Interviewer: The target is the HTH LytTR-type domain-containing protein.

Target sequence: MEMKEENFINIEYEDKRFSINSKEVLYIEKQEYEVKIYTENGNYEVGENAPCIRKLMKEENFFKCSNSYIVNLDKCEFYLSNNCIFVNNNFIRILGSERKKKLKKKLEKLYDYED

Starting binder: QRPIEMYPGIEPARRPSYRREERRAFDAAARSPGISEAEFVRRLQEIRARYGRPVTEDAARRMYQIALAQ

Computed backbone of the complex, before any changes:
């Protein structure tokens, strides 16, 4: 039996600190100088180099689909023949054949995924 | 070839039945003649609700377009 340890990330927004369970994170969207973190209990904006993003990327279940999107694989459905990932009622494109190949390997490792 | 892949958050034991039900709906949309968008949305929302993965009407319409592109 394998259980994942709960991990919290610290978000600094408008001079306030918030602690969020990484399990609640759905996906992250990067736009120019803003990073939006979408969670089950609310959305947050952080700076583009926020330490919380690097901390999330250390967890195996977070995956960078493109320069603009990082997704929590535990919250996604995959339409890989259509180069799409579905999360929170949104379709996100996975860009690049190498990135798609890396995603498939990670899904096989983490979820017993069949091609 | 199928465009639909299993949602990793669905329990492994339930994945085959989910895959079959979604595939059936997608195939029904892709036929000539196929089921209407409205009927596809209705079927997909019903299926997904049973597996604890509800989908909005707007997202289901986008999935209809994926089905047609097959």

Every structure and outcome discussed here is computed, and no experiment has tested any of them. Trial one is the change Pro8Phe, in a binder loop. What does the proline do beforehand?

Designer: Pro8 packs against the target's Phe78 and Tyr111. With phenylalanine there, the design ranks lower, so the starting design remains the running best. The model can't place Phe8 with confidence. Perhaps the larger ring doesn't fit where the compact proline sat.

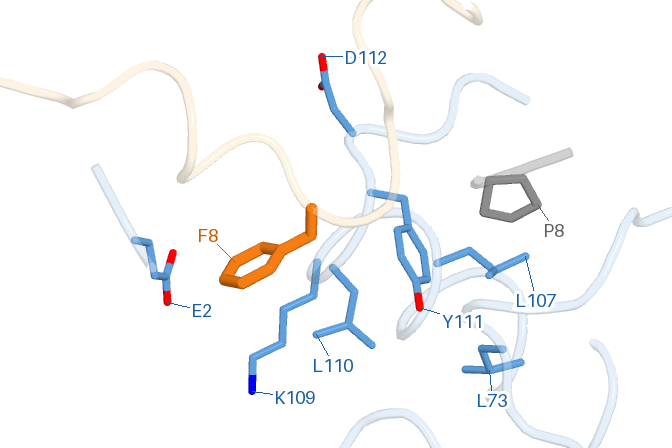
Pro8Phe laid onto the earlier design's pose, with the old side chain gray, the new one orange and target residues, including Leu73, Leu107 and Tyr111, in blue. Throughout, dashed lines are the polar contacts of just the one model drawn; the text goes by what most predictions agree on, which may be fewer bonds.

Interviewer: The next trial is Ile66Thr, in the binder's third helix. What is at stake?

Designer: Ile66 rests on the target's Asn82 and Phe91. The change is predicted to weaken binding by a large margin, and it is dropped. No reliable position emerges for Thr66. Threonine is smaller and more polar than isoleucine, which probably suits a greasy neighbor like Phe91 less well.

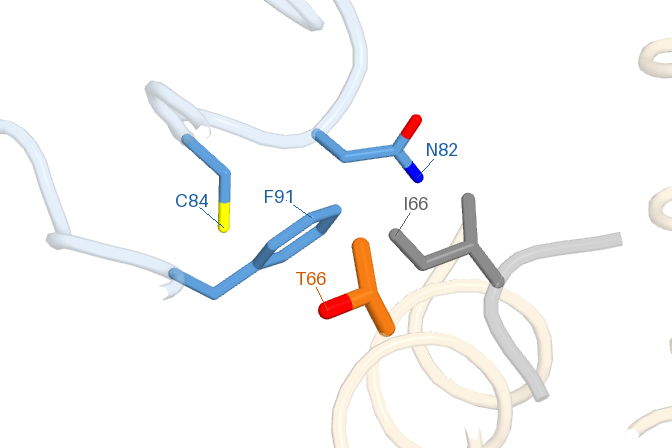
Close-up of Ile66Thr with the target's Asn82, Cys84 and Phe91.

Interviewer: Back to position 8, now with Pro8Gly. The contacts at risk are the same?

Designer: Yes, the target's Phe78 and Tyr111. The calculation disfavors glycine plainly, and proline stays. The placement of Gly8 is uncertain. Glycine has no side chain to pack with and makes a loop more flexible, so either could contribute.

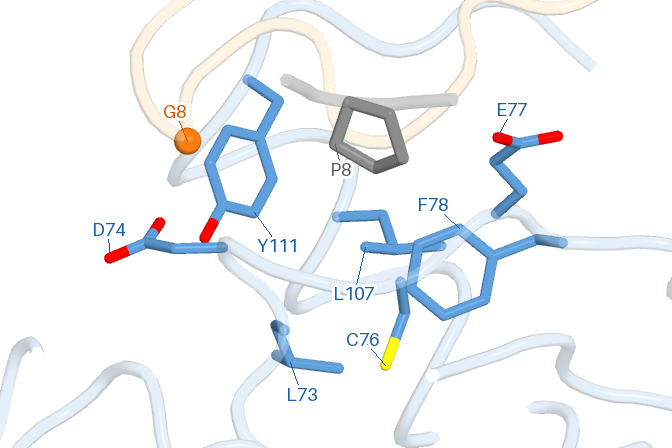
Pro8Gly laid onto the earlier design's pose, near the target's Phe78 and Tyr111.

Interviewer: Then Glu5Arg, in the same binder loop. Does Glu5 do much?

Designer: It only grazes the target's Tyr113. Even so, arginine is predicted to diminish binding strongly, and the running best is unchanged. Arg5 has no dependable modelled position. The change reverses the charge, but so slight a contact doesn't explain so large a drop.

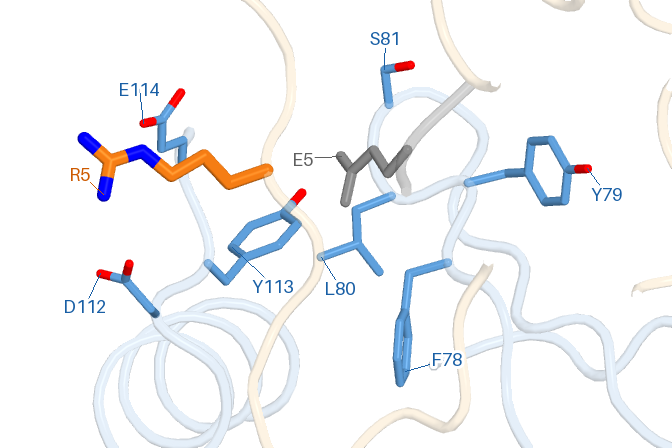
Glu5Arg laid onto the earlier design's pose, near the target's Tyr113 and Glu114.

Interviewer: Glu5Gly removes that side chain instead of reversing its charge. How does it fare?

Designer: Starting from the same light touch on the target's Tyr113, it ranks lower, and Glu5 is kept. Gly5 can't be placed confidently either. Both replacements lose the negative charge, which may matter, though the contacts don't show how.

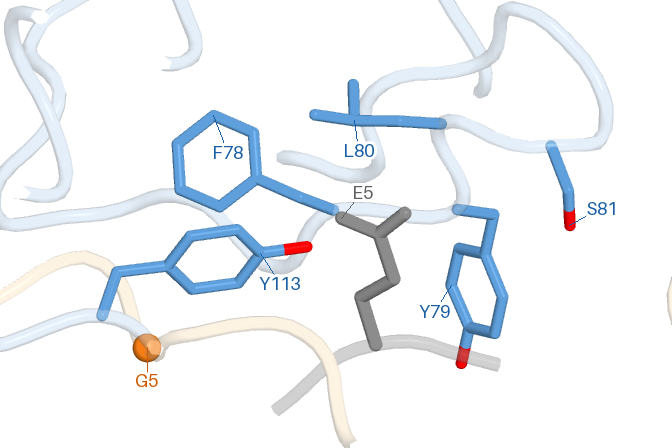
Glu5Gly laid onto the earlier design's pose, near the target's Phe78 and Tyr113.

Interviewer: The next trial moves to the binder's second helix, with Arg48Tyr. What does Arg48 hold?

Designer: A salt bridge with the target's Glu77. Tyrosine is strongly disfavored by the calculation, so arginine stays. The model is unsure where Tyr48 goes. The likely reason is charge: tyrosine is neutral and can't replace a positive partner for Glu77.

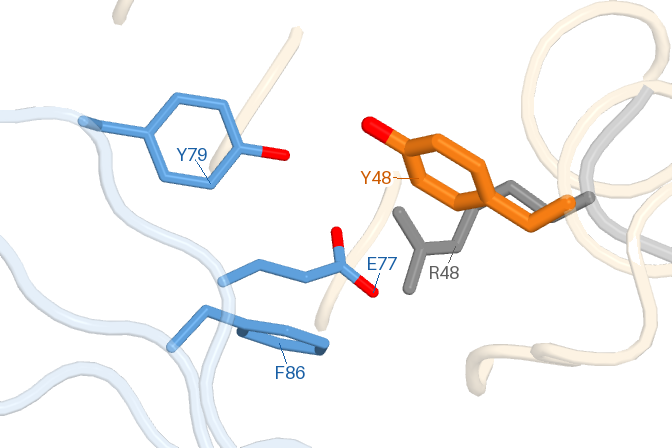
Arg48Tyr laid onto the earlier design's pose, with the target's Glu77, Tyr79 and Phe86.

Interviewer: Pro8Tyr puts another ring in the loop, this time with a hydroxyl. What happens?

Designer: Proline's packing on the target's Phe78 and Tyr111 is again what's exposed. Tyrosine is predicted to weaken binding greatly, and the running best stands. Tyr8 gets no trustworthy placement. As with phenylalanine, bulk is a plausible cause.

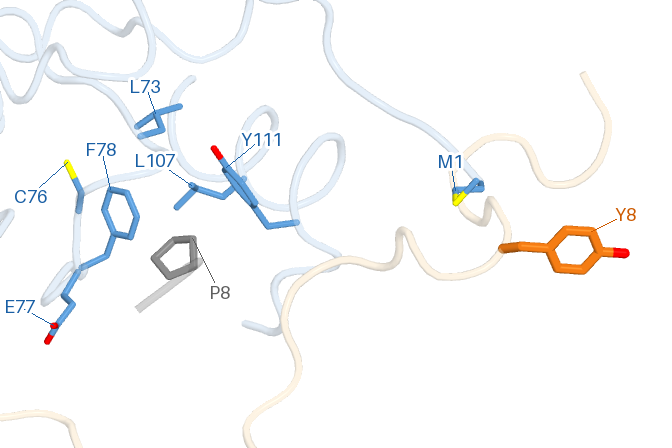
Pro8Tyr laid onto the earlier design's pose, near the target's Cys76, Phe78 and Tyr111.

Interviewer: Ile4Leu swaps two greasy side chains of equal size. Does Ile4 touch the target?

Designer: Not steadily. The new version ranks level with the running best, so it isn't carried forward. Leu4 makes no steady contact either, although the binder's Arg2 now packs against the target's Asp115. So mild a change, away from the target, would be expected to matter little.

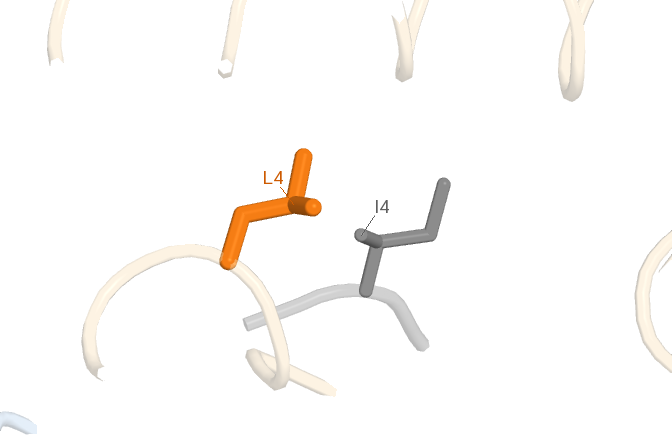
Ile4Leu, with the old binder laid onto the new pose and no target residue close enough to be drawn.

Interviewer: Phe26Lys, in the first helix, trades an aromatic ring for a charge. What does the ring touch?

Designer: The target's Tyr79. Lysine ranks lower, and Phe26 remains. Lys26 has no confident position. Lysine is charged and lacks a ring, so it is probably a poorer partner for an aromatic surface.

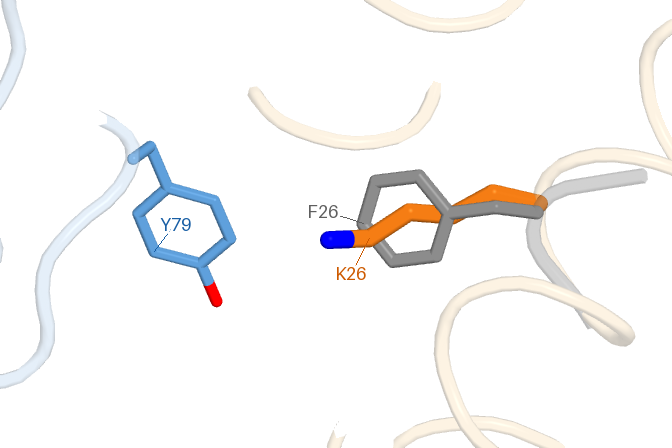
Phe26Lys laid onto the earlier design's pose, with the target's Tyr79.

Interviewer: Now Met63Val, in the third helix. What does methionine cover?

Designer: Three target aromatics: Tyr79, Phe86 and Phe91. Valine is predicted to diminish binding, and the starting design is still the running best. Val63 keeps only Phe91. A new backbone hydrogen bond between the binder's Met6 and the target's Phe78 doesn't make up for it. Valine is probably too short to cover all three.

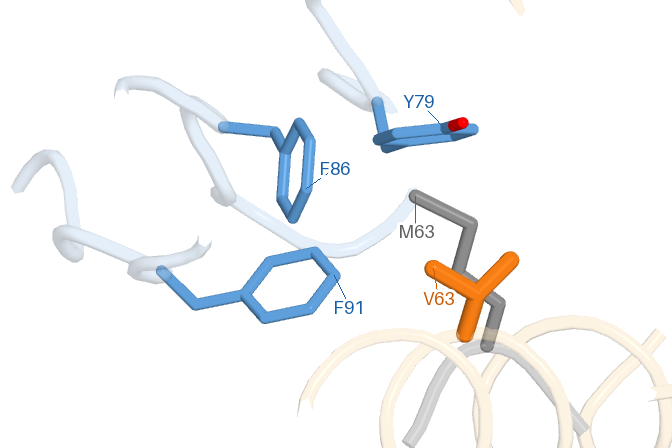
Close-up of Met63Val with the target's Tyr79, Phe86 and Phe91.

Interviewer: And Met63Phe, at the same spot with the same three neighbors?

Designer: This one is predicted to strengthen binding, and it becomes the running best. Phe63 still packs on the target's Tyr79, Phe86 and Phe91. Arg2 gains contact with the target's Asp115, while Ala59 loses Asn89. An aromatic ring among aromatic neighbors is a reasonable explanation.

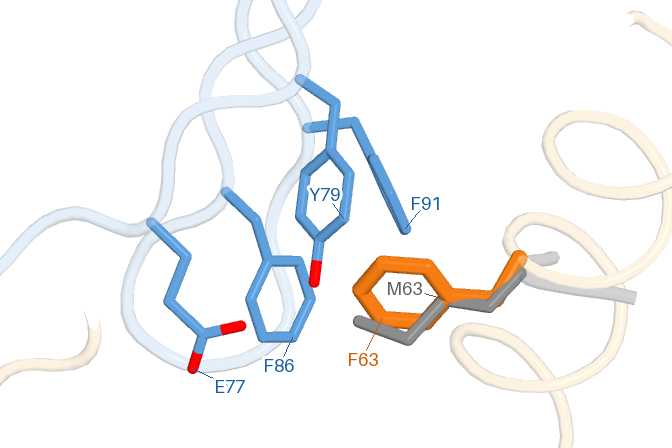
Close-up of Met63Phe with the target's Glu77, Tyr79, Phe86 and Phe91.

Interviewer: So Phe63 is carried forward. The next trial makes two changes to it, Pro8Tyr and Phe63Ile. What do those residues touch now?

Designer: Pro8 now packs on the target's Lys75 and Cys76, and Phe63 on its three aromatics. The pair ranks far lower, so both changes are dropped. Neither new side chain is placed reliably. Isoleucine lacks the ring, and tyrosine has already done poorly at position 8, but this trial can't divide the blame.

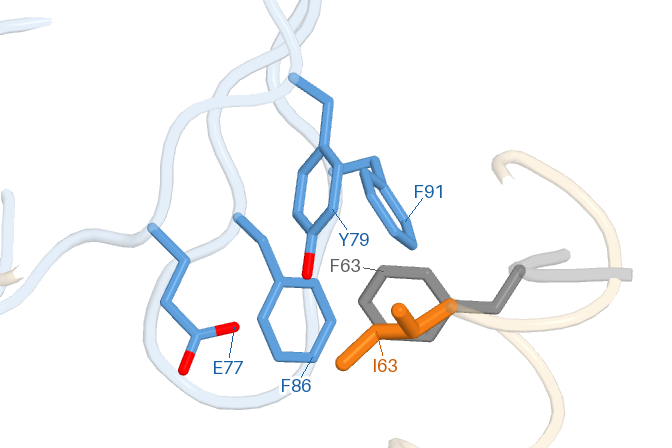
Close-up of Phe63Ile with the target's Glu77, Tyr79, Phe86 and Phe91.

Interviewer: Ile10Ala is a loop change. Is Ile10 in contact with the target?

Designer: No steady contact, before or after. Yet alanine is heavily disfavored by the calculation, and Ile10 stays. The whole pose shifts, and Arg2, Met6 and Pro8 lose contacts with the target's Asp115, Phe78 and Lys75 respectively. Ile10 may help hold the loop in shape, a job the smaller alanine would do less well.

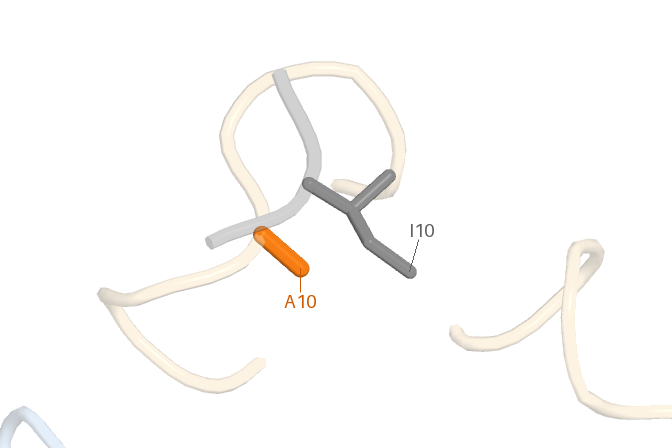
Close-up of Ile10Ala, with no target residue close enough to be drawn.

Interviewer: Arg48Asn returns to the salt bridge with the target's Glu77. Can a small polar residue serve?

Designer: The prediction says no: binding is expected to weaken severely, and arginine is retained. Asn48 has no confident placement. Like tyrosine, asparagine carries no positive charge to offer Glu77.

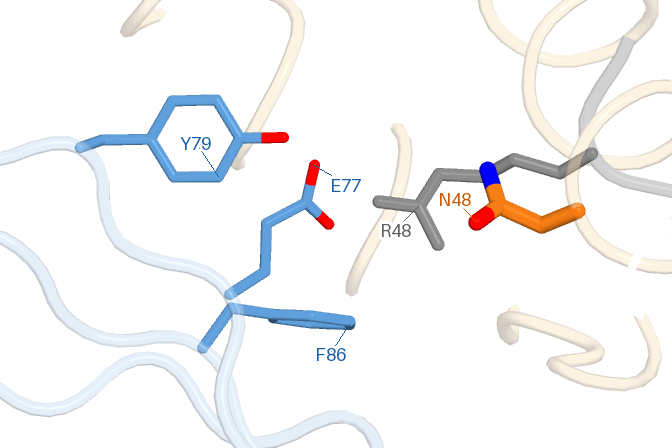
Close-up of Arg48Asn with the target's Glu77, Tyr79 and Phe86.

Interviewer: Phe63His keeps a ring at position 63 but makes it more polar. What does the model say?

Designer: Phe63 packs on the target's Tyr79, Phe86 and Phe91, and the histidine design ranks far lower, leaving phenylalanine in place. His63 still touches all three, and Arg62 even gains a side-chain hydrogen bond to the backbone of the target's Asn89. The contact list alone therefore doesn't explain the fall. Histidine's polarity in a greasy pocket is a likely factor.

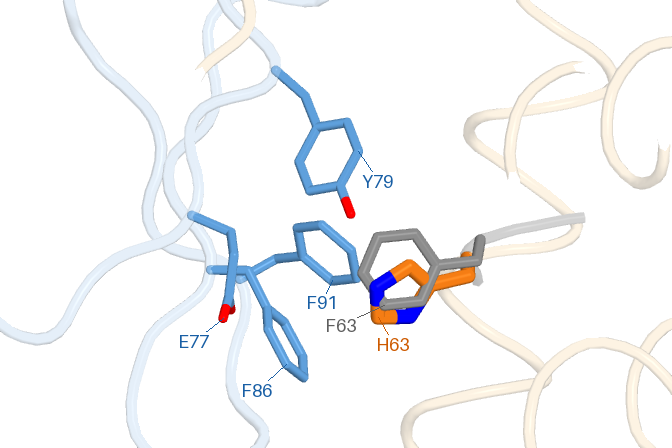
Close-up of Phe63His with the target's Glu77, Tyr79, Phe86 and Phe91.

Interviewer: Another double trial: Ala59Tyr in the third helix and Gln70Asp at the tail. What do the old residues do?

Designer: Ala59 packs on the target's Phe86, while Gln70 has no steady contact. Together the changes are predicted to diminish binding sharply, and neither is kept. Both new residues lack a dependable position. Tyrosine's bulk in place of a tiny alanine is one suspect, but the trial doesn't isolate it.

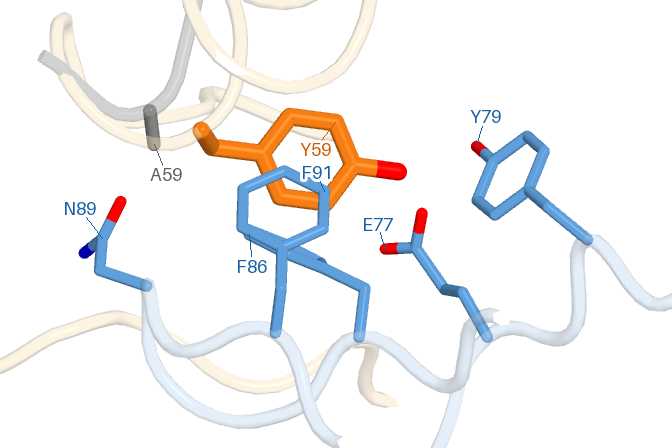
Ala59Tyr laid onto the earlier design's pose, with the target's Phe86, Asn89 and Phe91.

Interviewer: Phe63Trp offers an even larger ring to the same three aromatics. Does size help?

Designer: Apparently not. Tryptophan ranks far lower, and Phe63 holds its place in the running best. The model can't settle Trp63. It is aromatic and greasy, so the likelier problem is its size.

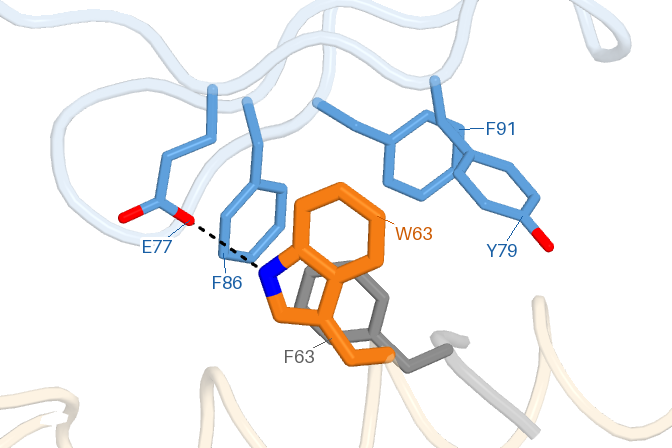
Close-up of Phe63Trp with the target's Glu77, Tyr79, Phe86 and Phe91.

Interviewer: Next come Arg53Met, in a loop, and Arg62Gln, in the third helix, made together. What do the arginines do?

Designer: Arg53 forms a salt bridge with the target's Glu77, and Arg62 packs on the target's Phe91. The pair is strongly favored by the calculation and becomes the running best. Met53 merely brushes Glu77, Gln62 still packs on Phe91, and Ala59 regains Asn89. The contacts don't account for so large a gain, and the two changes can't be separated. Arg48 still pairs with Glu77, which may soften the loss of Arg53.

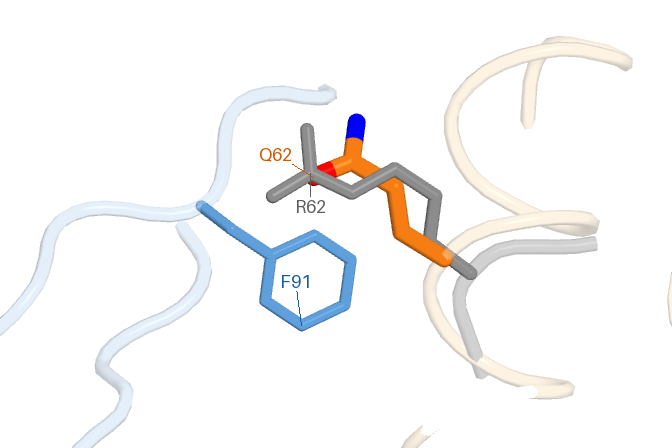
Close-up of Arg62Gln with the target's Phe91.

Interviewer: With Met53 and Gln62 carried forward, the next trial is Glu11Arg with Glu22Met. What are the glutamates doing?

Designer: Glu11 has no steady contact. Glu22 packs on and hydrogen-bonds to the target's Tyr79, but its negative charge sits close to the target's Glu77. The result is a tie, so the running best is kept. Arg11 and Met22 make only faint contacts, with the target's Asp74 and Tyr79, and the pose shifts. Removing a like-charge clash while losing a hydrogen bond might roughly cancel, though two changes are mixed here.

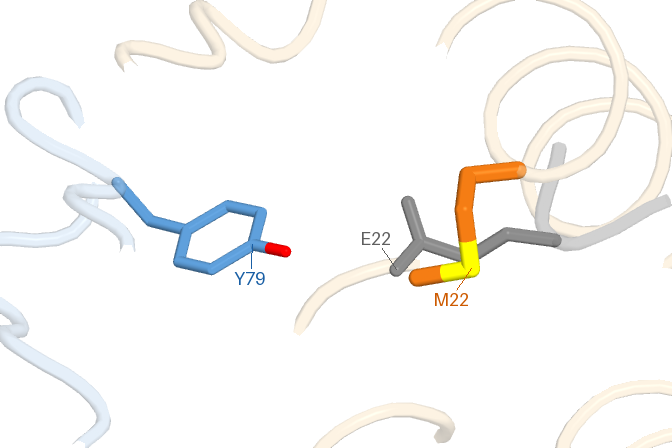
Close-up of Glu22Met with the target's Tyr79.

Interviewer: That is the last trial. Which design finishes best?

Designer: The one carrying Met63Phe, Arg53Met and Arg62Gln, which ranks far above the start.

Final design: QRPIEMYPGIEPARRPSYRREERRAFDAAARSPGISEAEFVRRLQEIRARYGMPVTEDAARQFYQIALAQ

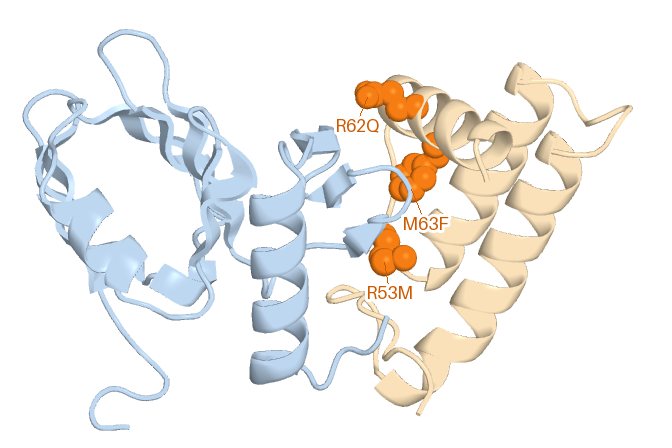
The whole final complex, with the target pale blue, the binder pale orange and the side chains that differ from the start as orange spheres.

Interviewer: What, then, does this target want from a binder?

Designer: The predictions favor a greasy, well-sized core against the target's Tyr79, Phe86 and Phe91. Position 63 carries much of it and wants phenylalanine: methionine is second best, valine falls short, and histidine and tryptophan do badly. Isoleucine also fails there, but only alongside another change. Position 66 wants isoleucine rather than threonine, and position 26 an aromatic ring rather than lysine.

Around that core, position 48 needs a positive charge for the target's Glu77, as both neutral replacements rank far lower. Position 8 favors proline over glycine or a large ring. Glu5 and Ile10 are worth keeping despite little or no direct contact, and a small residue at 59 looks safer, though tyrosine was tried there only in a pair. Methionine at 53 and glutamine at 62 are favored together, with their separate shares unknown.

What to avoid, then, is polarity or excess bulk in the core, loss of the charge at 48, and the assumption that a residue away from the target is free to change.